The starting design was a 93-residue minibinder that lay with its first strand paired against a strand of the target, a DUF1493 domain-containing protein from Enterobacterales.

Target sequence: MSQVIDDEVREFVKQELPLVTTLFLKVVEISDNSSLQGVYEPEDIAEMMEKYFQWFDVTPDSFSLHNYFPWEKKSIFSGNPVNAGKKPLTISMLIESAKAGCWIY

Starting binder sequence: SERRERARRIRERGFRINLEVLEANPELARRLLGIVERLSFQKVEDENGEAFLEIRIITRRGIEPFRVRVNSSNSIEEEAERFYEKLKRIANQ

Computed backbone of the complex, before any changes:
């Protein structure tokens, strides 16, 4: 039962976000714990999240895109290894919130 | 919508390269391939139900958007490979 939801969320994210590859068409794989912001554009993530809340019937009341963006790619030159206090957004968070019926992060 | 806003931002970047321009200018296609970092692909349907592949060629100098008609029954991976092979053929002319 819970593994079915996990796979449904993983497939949903794969379907709703662009396919991103290296130059050699090697797919950039995303684990459940990878930050989506490191691979995908804010507009694509925002649209996916809107559909996610509807598709999985997840109450979005605590969700705010401002907690996750802007996402700054790491800059060695700045010496600042963190993304200005922004939270990572991960497939695992989507999975757990789908199980809970509401956004829990 | 956020997709309309993104389309506006892409137009404002000032690059309007399509496959016809690349076919007429193989050197430009070779230079583009030489700076590519990532490719981004998404299958979309227009209001008439026709399938397209939206492609973004992500380079260190910016993003080059492309849109090509595709067969809706083909996977995104198949269509991505078709596009890339076509781009390579153009660059090798």
């Amino acid at each position: 039962m819970s593994q079915v939801i996990d796979d449904e969320v993983r497939e949903f994210v794969k379907q709703e976000l662009p396919l991103v590859t290296t130059l050699f068409l090697k797919v950039v794989e995303i684990s459940d714990n990878s930050s989506l912001q490191g691979v995908y554009e804010p507009e694509d993530i925002a649209e996916m999240m809107e559909k996610y809340f509807q598709w999985f019937d997840v109450t979005p009341d605590s969700f705010s895109l401002h907690n996750y963006f802007p996402w700054e790619k790491k800059s060695i030159f700045s010496g600042n290894p963190v993304n200005a206090g922004k939270k990572p957004l991960t497939i695992s968070m989507l999975i757990e919130s789908a199980k809970a019926g509401c956004w829990i992060y | 919508s956020e997709r309309r806003e993104r389309a506006r931002r892409i137009r404002e970047r000032g690059f309007r390269i399509n496959l016809e321009v690349l076919e007429a200018n193989p050197e430009l296609a070779r230079r583009l391939l030489g700076i590519v970092e990532r490719l981004s692909f998404q299958k979309v349907e227009d209001e008439n139900g026709e399938a397209f592949l939206e492609i973004r060629i992500i380079t260190r100098r910016g993003i080059e958007p492309f849109r090509v008609r595709v067969n809706s029954s083909n996977s995104i991976e198949e269509e991505a490979e078709r596009f890339y092979e076509k781009l390579k053929r153009i660059a090798n002319q």

All structures and changes in binding described here were computed, and none was measured experimentally.

Binder L39 and F41 formed backbone hydrogen bonds with target T21 and L19, respectively. Around this pairing, binder V36, F41, I76, E81 and Y84 covered a greasy patch made of target L19, L23 and L25. Binder R3, R6, R9 and R56 formed salt bridges with an acidic target helix carrying E43, D44 and E47. Each round edited the binder of the incumbent, the best design so far.

## Round 1: R3Q and F41I

With R3Q and F41I, predicted binding was sharply reduced. Binder R3 had paired with target E47, while F41, on the first strand, lay against target L19, T21 and L25. Glutamine lacks the charge and isoleucine the broad ring, so either loss could have mattered. The variant could not be placed reliably, and the starting design remained the incumbent.

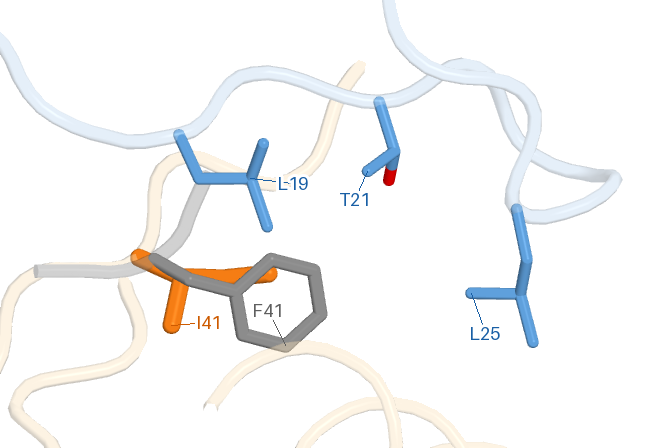
F41I beside target L19, T21 and L25, with the old side chain gray, the new one orange and target residues blue. In every panel, a dashed line is a polar contact in that particular model; some don't hold up in repeat predictions, and the text doesn't count them.

## Round 2: R3K and R56P

R3K and R56P greatly reduced predicted binding, left the pose uncertain and were dropped. Lysine kept the charge that had faced target E47. Proline, however, could not replace binder R56's salt bridge to target D44, and it fits poorly within strands. That made R56P the likelier culprit, although the pair did not isolate it.

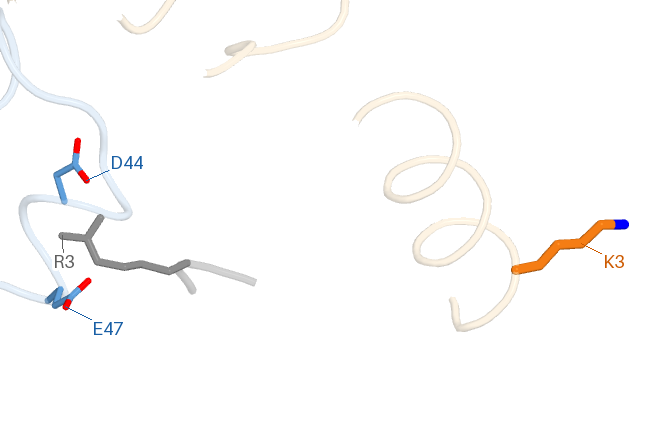
R3K near target D44 and E47, with the variant laid onto the earlier design's pose.

## Round 3: R38L and I76F

The pair R38L and I76F was set aside after predicted binding was heavily reduced. Binder R38 had rested on target V20, and I76, in the third helix, on target L19. No dependable pose showed whether shortening the first side chain or enlarging the second was responsible.

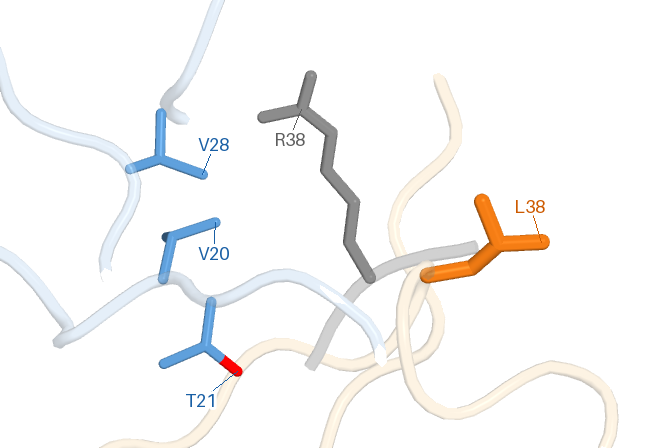
R38L near target V20, T21 and V28, with the variant laid onto the earlier design's pose.

## Round 4: R38M and E77N

Predicted binding was much reduced by R38M and E77N, and the incumbent stayed. Methionine preserved some of arginine's reach toward target V20 but none of its charge, while binder E77 had only grazed target L19. Without a trustworthy pose, the cause remained open.

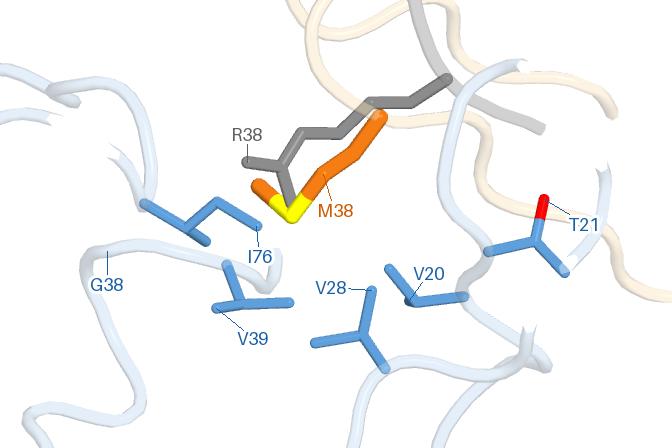
R38M with target V20, T21, V28, G38, V39 and I76.

## Round 5: F41R and Q42E

F41R with Q42E reduced predicted binding severely and was discarded. Arginine put a charge where the binder's ring had met the target's leucines. Glutamate replaced a neutral contact with target P18, on a face already rich in acids. Both were plausible mismatches, but no reliable pose emerged to confirm either.

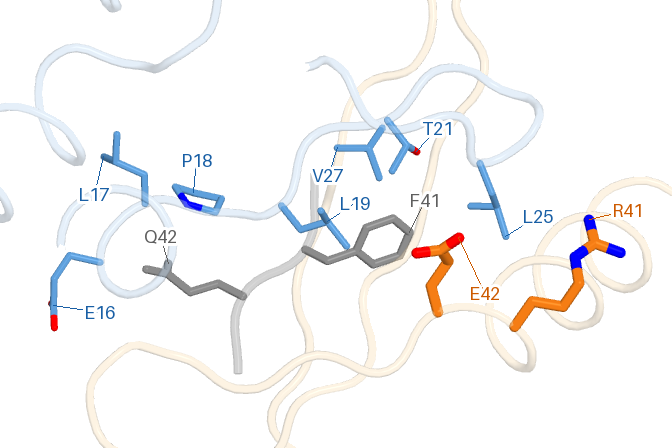
F41R and Q42E near target E16, L17, P18, L19, T21, L25 and V27, with the variant laid onto the earlier design's pose.

## Round 6: E2R and S40L

After E2R and S40L, predicted binding was strongly reduced, so neither was kept. Binder E2 had only brushed the target's acidic helix, and S40 had skimmed target P18, L19 and V20. Such faint contacts did not explain why the variant no longer settled into a clear pose.

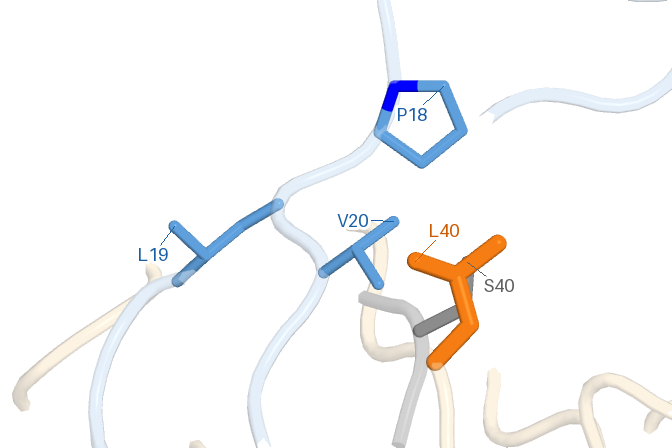
S40L near target P18, L19 and V20, with the variant laid onto the earlier design's pose.

## Round 7: R9H and V36M

Combining R9H with V36M left predicted binding far reduced and the pose unresolved. Histidine, short and mostly neutral, was a poor substitute for binder R9's salt bridge to target E43. Methionine may also have been too long where the loop residue V36 met target L23. The incumbent was unaltered.

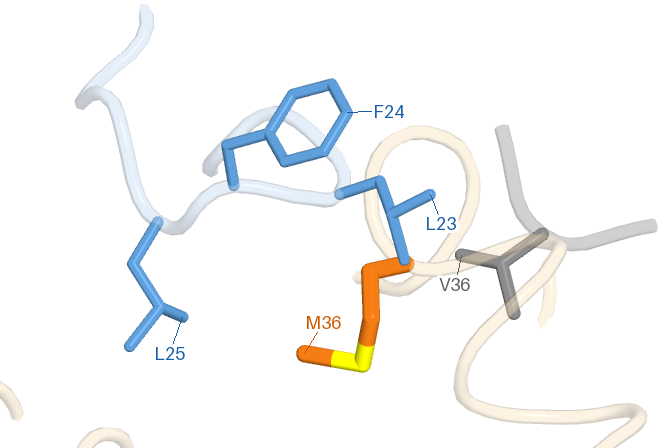
V36M near target L23, F24 and L25, with the variant laid onto the earlier design's pose.

## Round 8: R38N and F41V

R38N and F41V were rejected, with predicted binding reduced by a wide margin. Both shortened side chains on the binder's pairing strand, presumably leaving less to cover target V20 and the leucine patch. The complex could not be modelled with confidence.

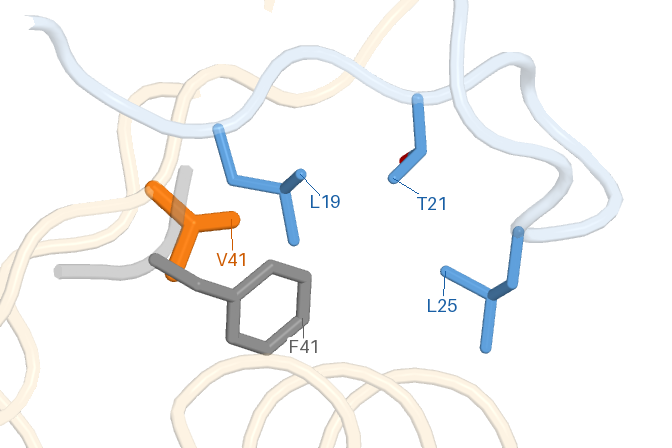
F41V with target L19, T21 and L25.

## Round 9: R56T

R56T alone drastically reduced predicted binding and was not retained. Threonine suits a strand, but it has neither the length nor the charge to bridge from the binder's second strand to target D44. No credible pose remained, suggesting that this arginine anchored the complex. Its loss could also have accounted for round 2.

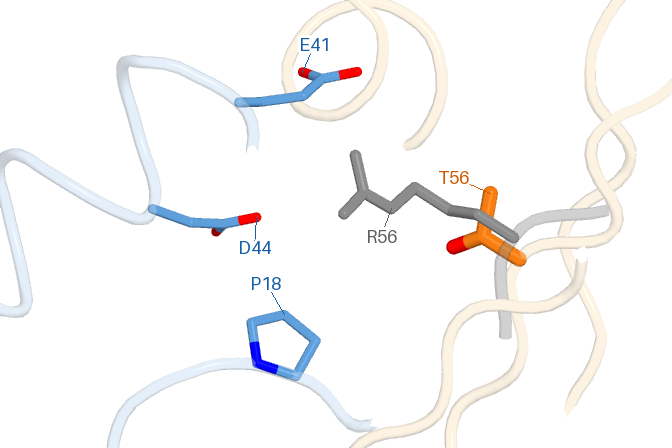
R56T with target P18, E41 and D44.

## Round 10: F15G and V21L

With F15G and V21L, predicted binding was improved, and the variant became the incumbent. Both positions lay in the binder's first helix, and neither touched the target steadily before or after. Elsewhere, binder R38 gained a contact with target V28. Repacking within the binder may have adjusted its binding face, but neither edit could be credited separately.

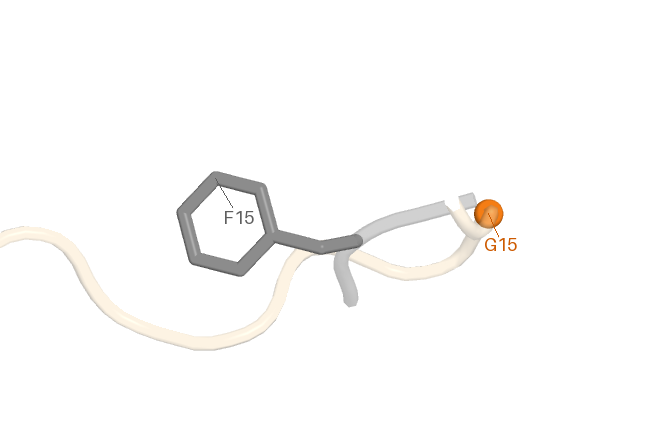
F15G, with the old binder laid onto the new pose and no target residue close enough to be drawn.

## Round 11: I63V

I63V left predicted binding essentially unchanged and was not adopted. Isoleucine, on the binder's third strand, had leaned on target E41, which the shorter valine scarcely reached. That contact apparently contributed little.

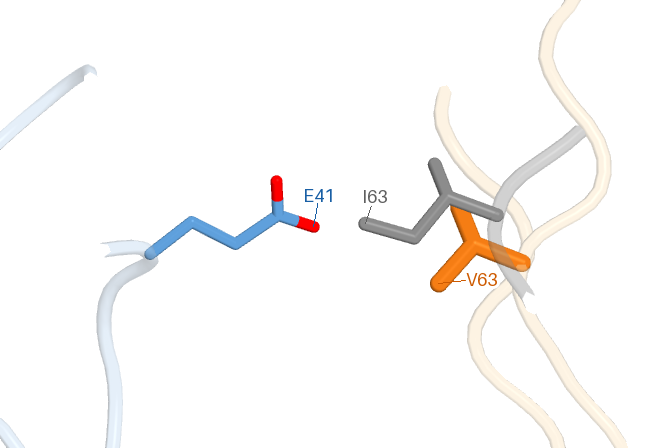
I63V with target E41.

## Round 12: R38V

Predicted binding was reduced by R38V, so arginine stayed. Valine kept the contact with target V20 and added T21, but lost V28. Elsewhere, binder E2 met target E47, and binder R6 and R9 formed salt bridges to target D44 and E43, without making up the difference. Arginine's combination of reach and charge probably mattered, consistent with the paired results for leucine, methionine and asparagine.

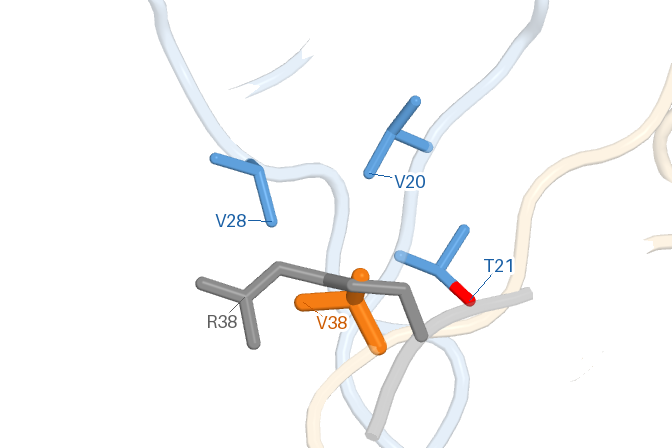
R38V with target V20, T21 and V28.

## Round 13: L33Y and R56T

L33Y together with R56T reduced predicted binding steeply, and both were dropped. Binder L33, in the second helix, had been only just in touch with target L23, while R56T again removed the bridge to target D44. The pose became uncertain, as it had with R56T alone, so little could be learned about tyrosine.

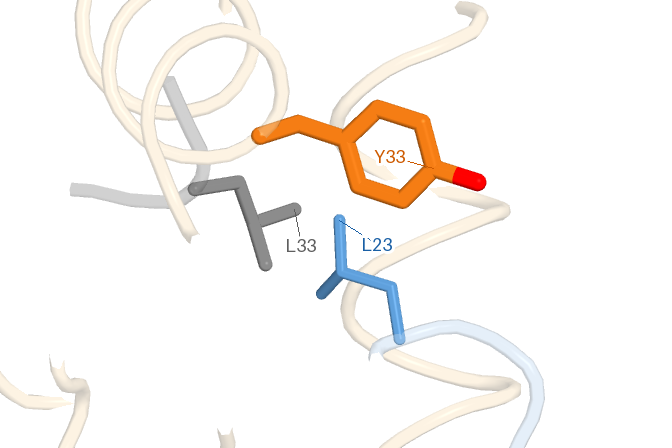
L33Y with target L23.

## Round 14: V70I and E77R

V70I and E77R improved predicted binding and were carried forward. Binder position 70, in a loop, had no lasting target contact with either side chain. At position 77, glutamate had grazed target L19, whereas arginine lay along target L25 and hydrogen-bonded to its backbone. Its long aliphatic stem and hydrogen-donating tip offered a plausible explanation, though V70I may have helped indirectly.

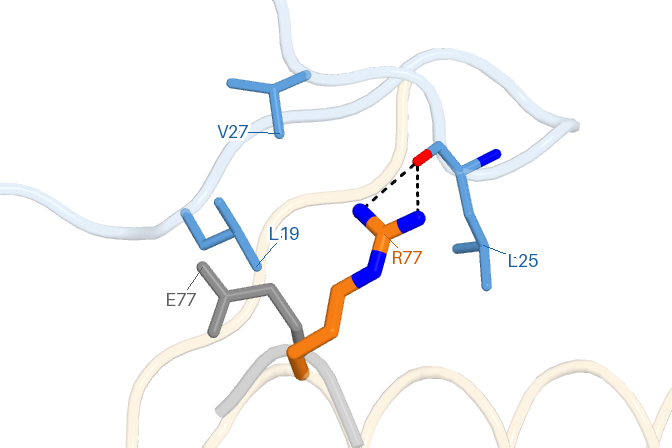
E77R with target L19, L25 and V27.

## Round 15: I76T and E81V

Under I76T and E81V, predicted binding was about unchanged, and the incumbent stood. Both new side chains on the binder's third helix kept the old partners, target L19 and L25 respectively, and binder Q42 gained a hydrogen bond to the backbone of target E16. These positions may have been tolerant, or the effects may have cancelled.

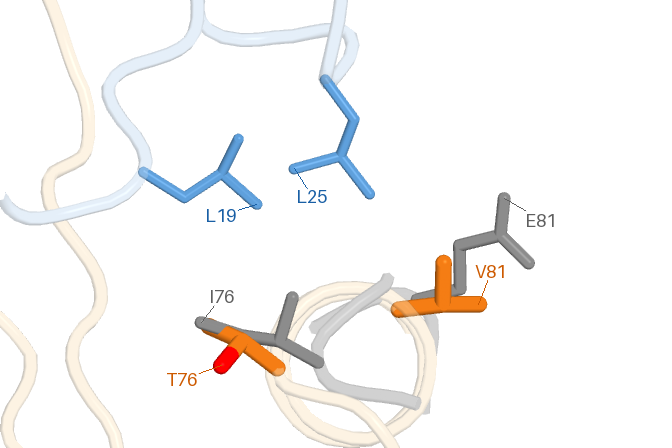
I76T and E81V with target L19 and L25.

## Round 16: Q42R

Q42R improved predicted binding and gave a new incumbent. Glutamine had rested on target P18, while arginine formed a salt bridge with target D44, and the pose shifted. Binder L19 now met target F24 and L25, and binder L33 settled onto target L23. The third helix gave up the contacts of I76 and E81 and the hydrogen bond of R77. The new charge pair probably favored this repositioning.

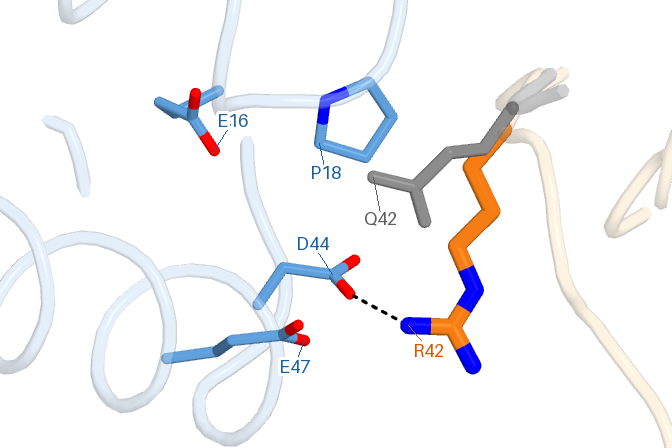
Q42R with target E16, P18, D44 and E47.

## The resulting design

The best design came from round 16 and carried F15G, V21L, Q42R, V70I and E77R. Its predicted binding was greatly improved over the start, and its interface was modelled with confidence.

Final binder sequence: SERRERARRIRERGGRINLELLEANPELARRLLGIVERLSFRKVEDENGEAFLEIRIITRRGIEPFRVRINSSNSIREEAERFYEKLKRIANQ

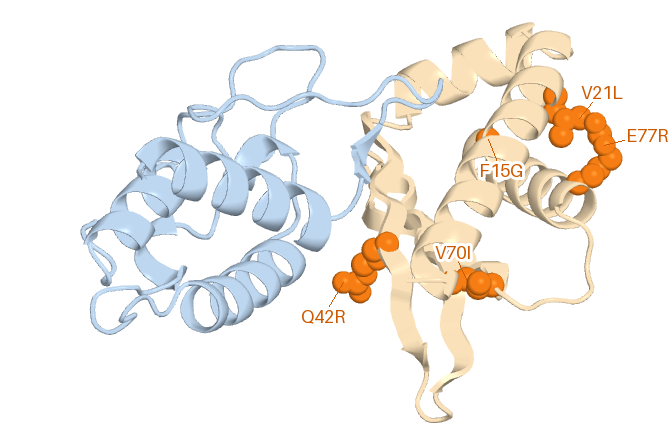
The whole final complex, with the target pale blue, the binder pale orange and side chains that differ from the start as orange spheres.

## What the target wants

The predictions favored a binder strand paired with target L19 and T21 through the backbones of binder F41 and L39. They also favored hydrophobic cover for target L23, F24 and L25, finally supplied by binder L19, L22, L33, V36, L39 and F41. The aromatic ring at 41 appeared worth keeping, although its replacements were tested only in pairs.

Beside that patch, the predictions favored long, positively charged side chains. In the final model, binder R42 paired with target D44, R56 with target E43, and R38 with target E41. R38 also lay against target V20 and V39 and hydrogen-bonded to the V39 backbone, despite the nearby like charge of target K73. These three arginines had the clearest support from single edits.

The predictions argued most clearly against short, uncharged residues at binder positions 38 and 56. More tentatively, they disfavored a smaller or charged residue at 41, an acid at 42 and proline at 56.